Client: The target is a PAP2 family phosphatase from Sphingobacterium, possibly just one domain of it: MLWKRFFLLFFCWVAYSTGTFGQEVFPQENFDITTLRNIARTRSDTKSHMFRAISDANNYVNIGVPIGLFAVGAINGDKTMRQNALYIGTSTAITAVVNYGIKQLFKRKRPFRKYNNFVAVTQPSGYAFPSGHTSSAFSTAVSLSGVYPKWYVIAPALVWSSSVAYSRMYLGVHYPSDIAAGALLGSGLATGVHLIRK

The starting nanobody is: DVQLQASGGGSVQAGGSLRLSCVASQNLDSFDNTGWYRQVPGSQRERVALIGGDNTEYAGSVEGRFTISRDNAKNSIYLQMNNLKPEDSAVYYCRAYSSGTYWGQGTQVTVSS

Predicted structure:
Amino acid sequence: MLWKRFFLLFFCWVAYSTGTFGQEVFPQENFDITTLRNIARTRSDTKSHMFRAISDANNYVNIGVPIGLFAVGAINGDKTMRQNALYIGTSTAITAVVNYGIKQLFKRKRPFRKYNNFVAVTQPSGYAFPSGHTSSAFSTAVSLSGVYPKWYVIAPALVWSSSVAYSRMYLGVHYPSDIAAGALLGSGLATGVHLIRK
Amino acid sequence: DVQLQASGGGSVQAGGSLRLSCVASQNLDSFDNTGWYRQVPGSQRERVALIGGDNTEYAGSVEGRFTISRDNAKNSIYLQMNNLKPEDSAVYYCRAYSSGTYWGQGTQVTVSS
Repeated sequence: MLWKRFFLLFFCWVAYSTGTFGQEVFPQENFDITTLRNIARTRSDTKSHMFRAISDANNYVNIGVPIGLFAVGAINGDKTMRQNALYIGTSTAITAVVNYGIKQLFKRKRPFRKYNNFVAVTQPSGYAFPSGHTSSAFSTAVSLSGVYPKWYVIAPALVWSSSVAYSRMYLGVHYPSDIAAGALLGSGLATGVHLIRK
Repeated sequence: DVQLQASGGGSVQAGGSLRLSCVASQNLDSFDNTGWYRQVPGSQRERVALIGGDNTEYAGSVEGRFTISRDNAKNSIYLQMNNLKPEDSAVYYCRAYSSGTYWGQGTQVTVSS
């Protein structure tokens, strides 16, 4: 019941925002770009390769976690683990689809496409809001943590998803507000799917 | 596989100008960004200017004095350095970034007061 209101309010907020003023929808953008410029001043070749590697690994982790859990569950005859694996994979797939849809509604330009005096480390295509890497990383992390609520699962999962999130700002490809919305979207969908599947 | 050939260094008096050139062995659009770095002996290389697509970014110490540009037809990246100061004396390196980092040879810039 409560998550139905969350999804309705979230989608109403999205629809309202897209119908008002495209560039005016993000009133915090001055803070957003200032933060990215500050992060860019800290760049080095070593850190750029590290954060690019973290960012590029995200999809392998998102796929590898549910596949690995499913495989181990199949080998050990553990039906619950296989069902948890399917939940994790489904949550992250739904998050990716919803994230893509929101990108097509908002059409927020990435920092390096809006600001000609800002250079990103990489040049991905598509729109900025919300961050797909962040939403998928948090969906996987939150769904995994929900079915295996042990500190040695939760802490590494959140460290990973936070590292993926930061990497997108470090690379200069997403605003802090894209990251925040992505984290909320992924976490919220993982929680909502978890509650429904019971 | 990726080769970068830098040129255009030399000696100039303060207030003078130099233009550095860097020719890449492949199309510039194959890189996420390209640019110029400089190094004074005993220090780390520092970023001077970047260009990615049509976007440019400059270190604060050179903004307004240096201009980075590229010519995709010649696979070349340029750094126009105006109003040079003795503090700009360094070895200048061109750099390309994509899945890896590629460096050209250094070219010495010496600005005498």

Where does it sit?

Consultant: Against the target's helical residues D45, S48, H49, R52, D56 and F112, and a loop stretch from Y115 to Q123. Numbering is sequential along each chain, with no antibody scheme. Every structure and change in binding here is computed, not measured.

Client: Take the nanobody's T56→F and E57→F, in CDR2. T56 makes a backbone-to-backbone hydrogen bond with target N116, while E57 packs against target V119 and hydrogen-bonds to its backbone. Does binding survive intact?

Consultant: No, it is predicted to weaken sharply, and no reliable pose emerges. Phenylalanine cannot replace glutamate's hydrogen bond, and the rings may crowd the loop, but either edit could be responsible.

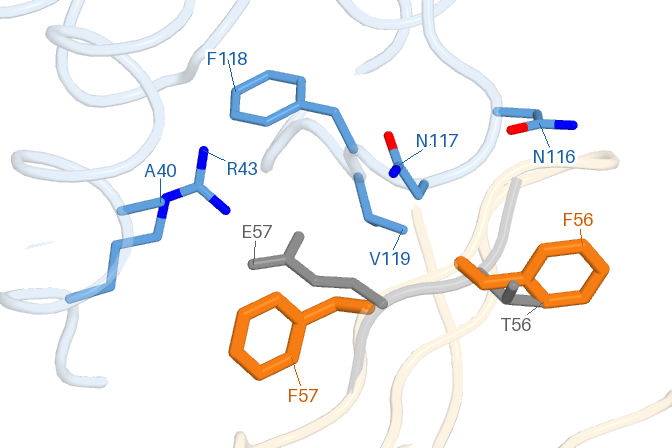
T56→F and E57→F on the earlier design's pose, with old side chains gray, new ones orange and target residues, including N116 and V119, blue. The close-ups each come from a single predicted structure, whose polar contacts are dashed; the text follows the consensus of the predictions, so the two can differ.

Client: Describe the change in affinity from E57→Y alone, at that same contact with V119.

Consultant: Predicted affinity falls, and the pose is again uncertain. Tyrosine can hydrogen-bond, but its rigid ring probably cannot reach the target's backbone as glutamate does. The starting design remains the running best.

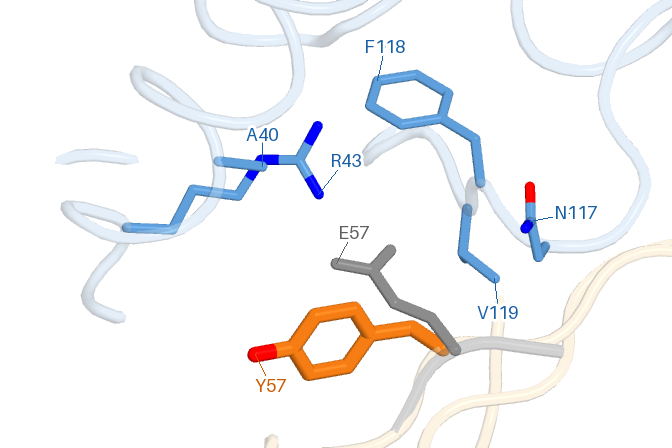
E57→Y on the earlier design's pose, near target R43, N117 and V119.

Client: In CDR3, S99 grazes target H49 and R52, and G100 grazes H49. How should the S99→Y, G100→R variant rank against the running best?

Consultant: Above it in predicted binding, so both edits carry forward. Y99 packs against R52, and its backbone hydrogen-bonds to H49, while R100 still only grazes H49. An aromatic ring suits arginine's flat, charged end, which may explain the gain, though neither edit is tested alone.

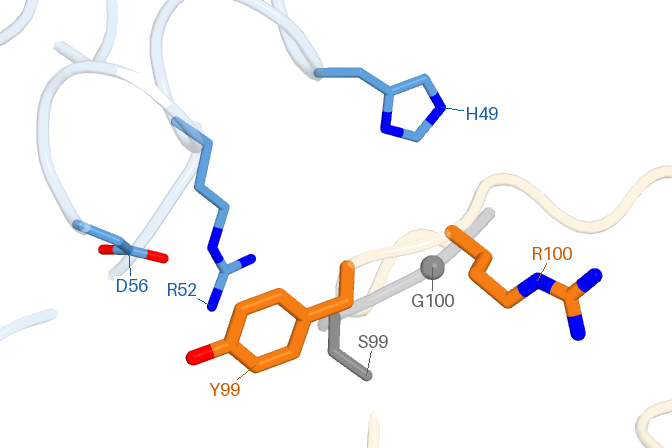
S99→Y and G100→R beside target H49, R52 and D56.

Client: Is binding lost with T56→H and Y97→G? T56 has its backbone bond to target N116, and Y97, in CDR3, rests against target H49 and V121.

Consultant: Yes, predicted binding declines steeply, with no dependable pose. Glycine removes a ring that spans the target's helix and loop, a plausible cause, although the histidine may also contribute.

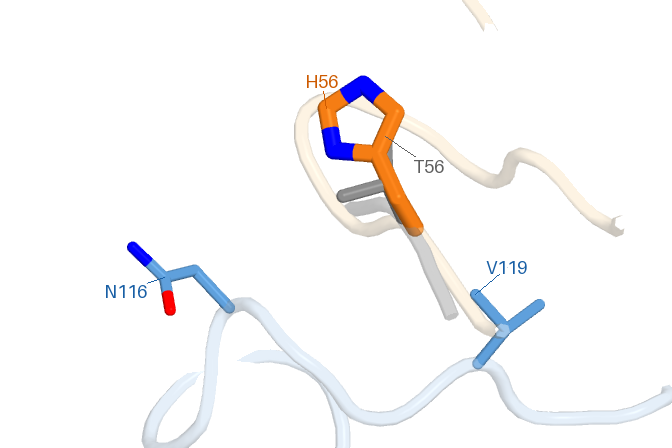
T56→H near target N116 and V119.

Client: Consider N33→M in CDR1 and R95→K in CDR3. In the running best, N33 only brushes target V119, A120 and V121, and R95 forms a salt bridge with target D45. Is this variant a stronger binder?

Consultant: Yes, it is predicted to be stronger, and it becomes the running best. M33 packs against V119, and K95 keeps the salt bridge. Flexible, nonpolar methionine seems a good match for the valine, but the credit belongs to the pair.

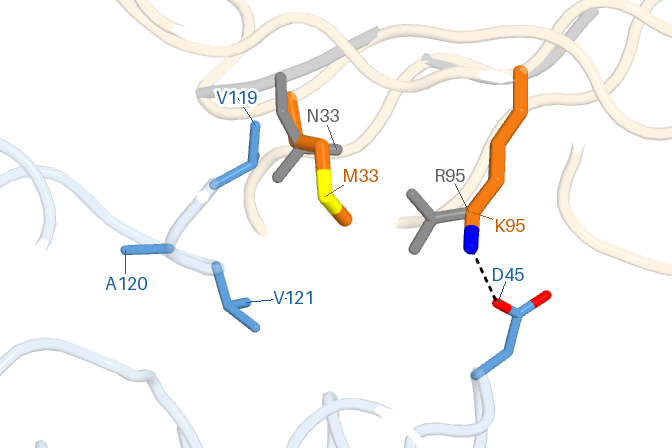
N33→M and R95→K with target D45, V119, A120 and V121.

Client: D32, in CDR1, forms a salt bridge with target R52, packs against T122 and bonds through its backbone to Q123. Does binding survive D32→N intact?

Consultant: Yes, and it is predicted to improve, so N32 is kept. A hydrogen bond to R52 replaces the salt bridge, and the other contacts stay. The nanobody's M33 now also packs against V121, and its Y97 hydrogen-bonds to the backbone of target S48. A neutral amide may cost less to pull out of water, letting its neighbors settle closer.

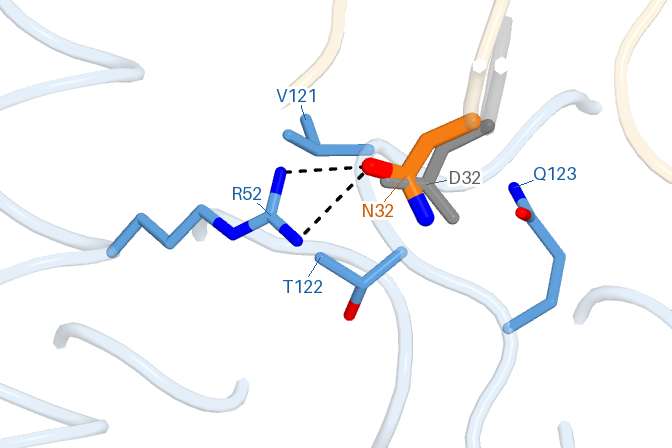
D32→N among target R52, V121, T122 and Q123.

Client: Describe the effect on affinity of M33→D with Y99→E. M33 lies against target V119 and V121, and Y99 packs on R52 and bonds through its backbone to H49.

Consultant: Predicted affinity falls a long way, and the variant cannot be placed with confidence. Aspartate likely brings an unwelcome charge to the valines, while glutamate gives up the ring against R52. Their separate costs are unknown.

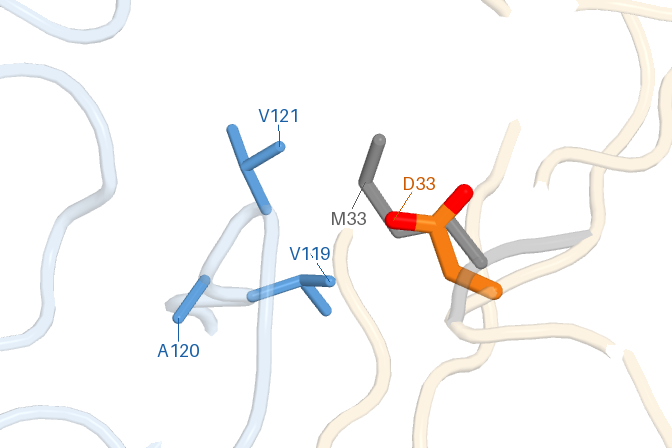
M33→D on the earlier design's pose, facing target V119, A120 and V121.

Client: N55, in CDR2, hydrogen-bonds to the backbone of target F112, Y115 and F118, and Y99 lies against R52. How should N55→T with Y99→D rank?

Consultant: Far below the running best in the predictions, with no trustworthy pose. Asparagine's amide both donates and accepts hydrogen bonds, and the shorter, branched threonine probably cannot reproduce that network. Losing the tyrosine may add to the cost.

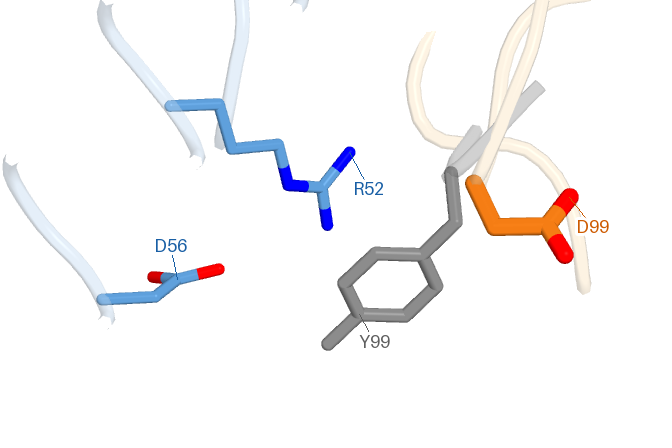
Y99→D on the earlier design's pose, near target R52 and D56.

Client: Is binding lost with N55→D and E57→R? N55 has those backbone bonds, and E57 now packs against target N117 as well as V119, still bonding to V119's backbone.

Consultant: Yes, a large decline is predicted, and the pose is unresolved. Aspartate keeps asparagine's shape but cannot donate hydrogen bonds, and arginine reverses the charge at 57, close to target R43. Either could unsettle the hold on the loop.

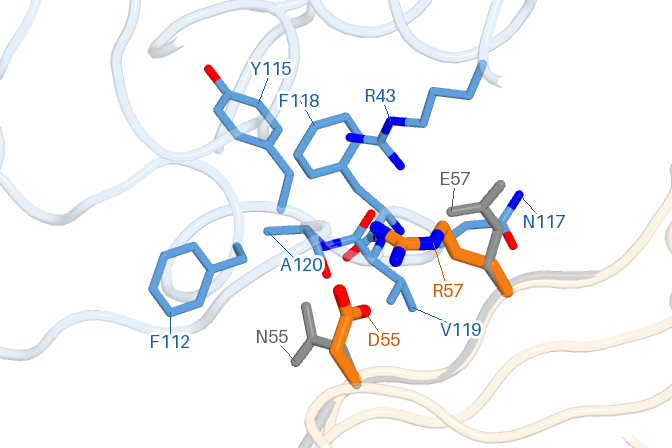
N55→D and E57→R on the earlier design's pose, with target R43, F112, Y115, F118 and V119.

Client: At those same loop contacts, is the N55→Y, E57→N variant stronger than the running best?

Consultant: No, it is predicted to be much weaker, again without a convincing pose. Tyrosine may be too large for the turn that N55 fits, and asparagine may be too short to stand in for E57.

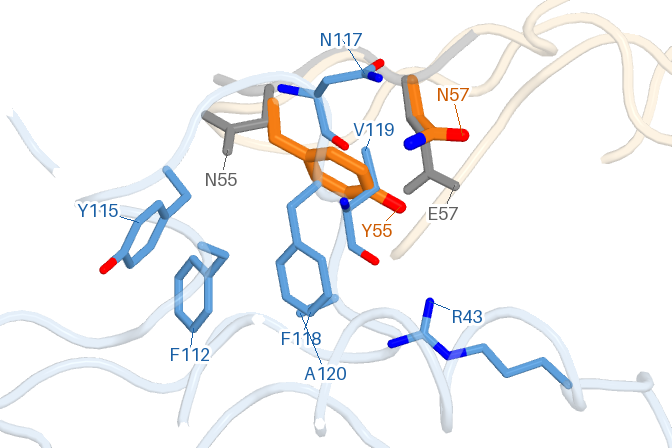
N55→Y and E57→N on the earlier design's pose, along target F112, Y115, N117, F118 and V119.

Client: In CDR3, K95 pairs with target D45, and the backbone of S98 hydrogen-bonds to target R52. Does binding survive K95→Y and S98→Q intact?

Consultant: No, it weakens greatly in the prediction. Y95 hardly reaches D45, while Q98 keeps the backbone bond. The nanobody also loses Y99's packing against R52 and a hydrogen bond from T101 to H49. Losing the salt bridge may shift CDR3, though glutamine's part cannot be separated.

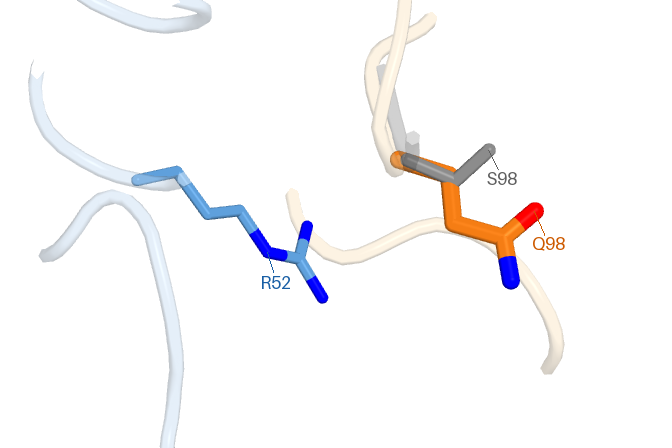
S98→Q beside target R52.

Client: L50, in CDR2, now only skims target V119, and R100 skims H49. Describe the change in affinity with L50→Y and R100→K.

Consultant: Predicted affinity drops sharply, and no pose is credible. Such light contacts do not explain it. Lysine keeps the charge, so one guess is that tyrosine lacks room at 50.

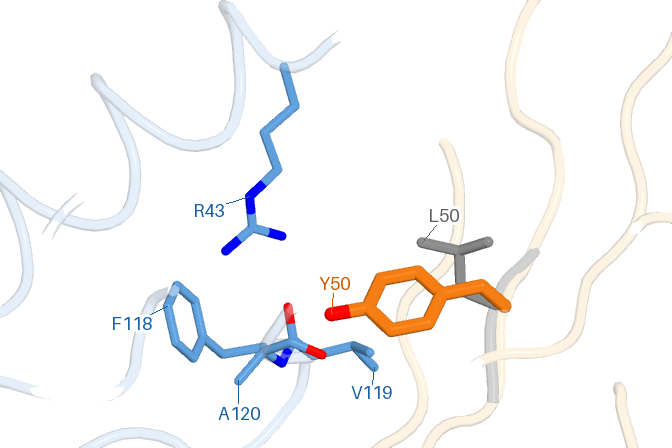
L50→Y on the earlier design's pose, near target R43, F118, V119 and A120.

Client: How should L50→Y rank when paired with Y97→H? L50 skims V119, while Y97 packs against target S48, H49 and V121 and bonds to the backbone of S48.

Consultant: Far below the running best in predicted binding, with an uncertain pose. Histidine probably lacks tyrosine's reach to S48. Both variants carrying Y50 fare badly, though, so the cost cannot be assigned to 97.

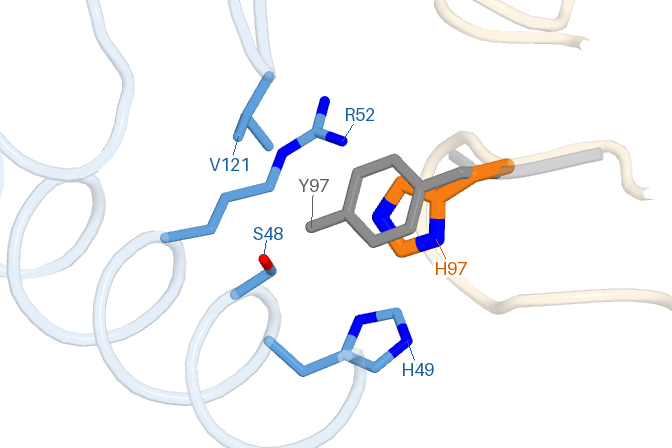
Y97→H on the earlier design's pose, among target S48, H49, R52 and V121.

Client: Is binding lost with N32→D and Y99→D? Both existing residues touch target R52, N32 by a hydrogen bond and Y99 by packing.

Consultant: Yes, predicted binding declines. D32 regains its salt bridge, but D99 makes only glancing contact with H49 and R52. The reversal at 32 undoes an earlier gain and could explain the drop by itself. Since a pose persists with D99 here, N55→T looks the likelier reason it vanishes when those two are paired.

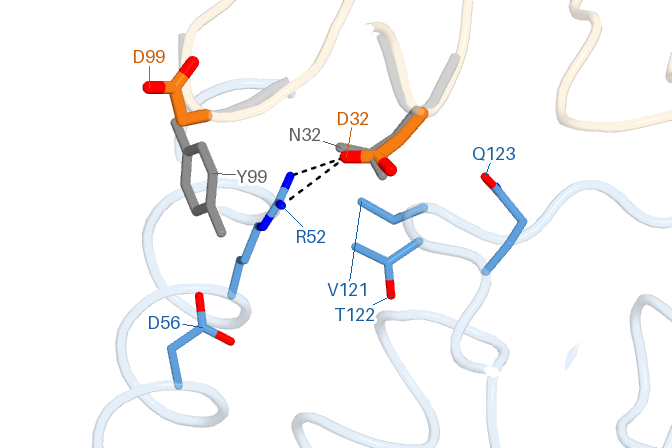
N32→D and Y99→D with target R52, D56, T122 and Q123.

Client: The backbone of Y58, in CDR2, hydrogen-bonds to target N117, and Y97 spans S48, H49 and V121. Is the Y58→W, Y97→R variant a stronger binder?

Consultant: No, it is computed to be weaker. W58 has no lasting contact with the target, R97 packs only against S48, and T101's bond to H49 disappears. Arginine has length, but apparently not the broad ring this spot suits. The tryptophan may share the blame.

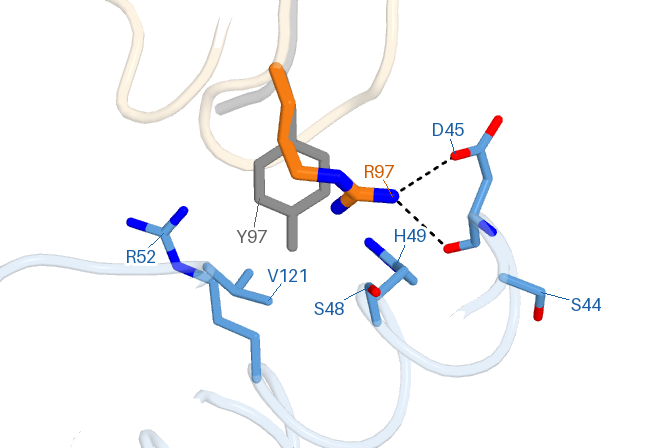
Y97→R near target D45, S48, H49 and V121.

Client: D54, in CDR2, makes no consistent contact with the target. Does binding survive D54→S intact?

Consultant: Yes, it is predicted to stay about the same. Serine makes no consistent contact either, so the charge here seems to matter little. The running best keeps D54.

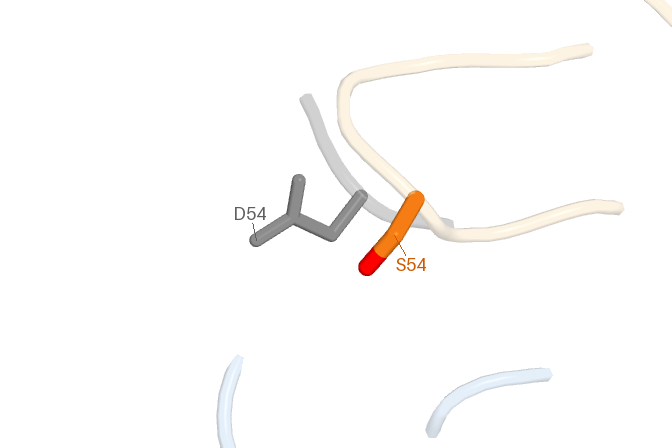
D54→S, with no target residue close enough to be drawn.

Client: T101, in CDR3, packs against target D45 and hydrogen-bonds to H49. Describe the change in affinity from T101→L.

Consultant: Predicted affinity falls steeply. Leucine still packs against D45 but has no hydroxyl for H49. The nanobody's W103 gains packing and a hydrogen bond with D45, yet Y97 loses its S48 bond and H49 packing, and M33 loses V121. The small, polar threonine likely helps keep the wider interface aligned.

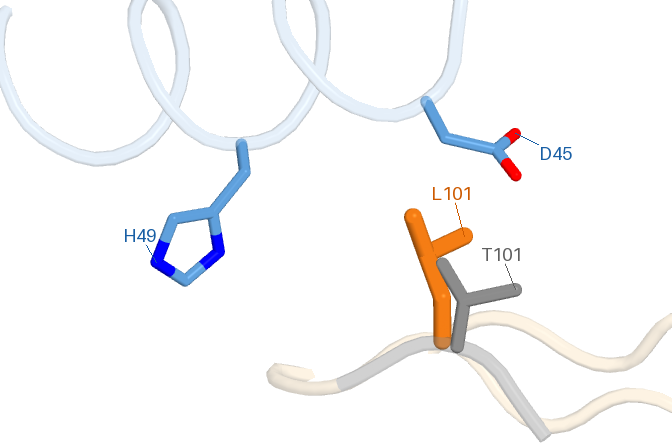
T101→L beside target D45 and H49.

Client: N32 contacts target R52, T122 and Q123, and K95 pairs with D45. How should the N32→H, K95→G variant rank?

Consultant: Far below the running best, by prediction, and without a reliable pose. Glycine removes the salt bridge, and histidine may fit poorly where the smaller amide sits. Either could account for the drop.

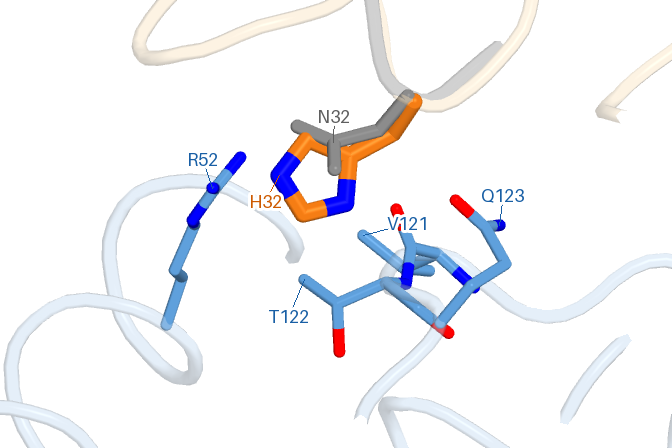
N32→H on the earlier design's pose, among target R52, V121, T122 and Q123.

Client: Which design is best overall?

Consultant: The one carrying D32→N, N33→M, R95→K, S99→Y and G100→R. It is predicted to bind far better than the start, with a confidently modelled interface: DVQLQASGGGSVQAGGSLRLSCVASQNLDSFNMTGWYRQVPGSQRERVALIGGDNTEYAGSVEGRFTISRDNAKNSIYLQMNNLKPEDSAVYYCKAYSYRTYWGQGTQVTVSS

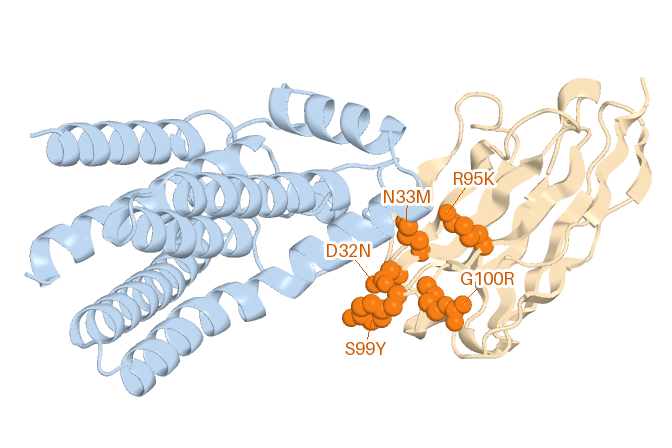
The final complex, with the target pale blue, the nanobody pale orange and side chains that differ from the start as orange spheres.

Client: What does this target want from a binder?

Consultant: Along the target's helix, the predictions favor a positive side chain at binder position 95 for D45, a small hydrogen-bonding threonine at 101 for H49, and tyrosine at 97 reaching across S48, H49 and V121. Around R52, they favor a neutral amide at 32 and tyrosine at 99, with the backbone of 98 adding a hydrogen bond. Along the target's loop, they favor N55 and E57 for bonding to the backbone, and nonpolar methionine at 33 against V119 and V121. Position 54 tolerates serine.

They argue against aspartate at 32 despite its salt bridge, tyrosine at 57 and leucine at 101, each tested alone. Paired edits also warn, less firmly, against acids at 33 or 99, tyrosine at 50, losing the charge at 95, and replacing N55 or Y97.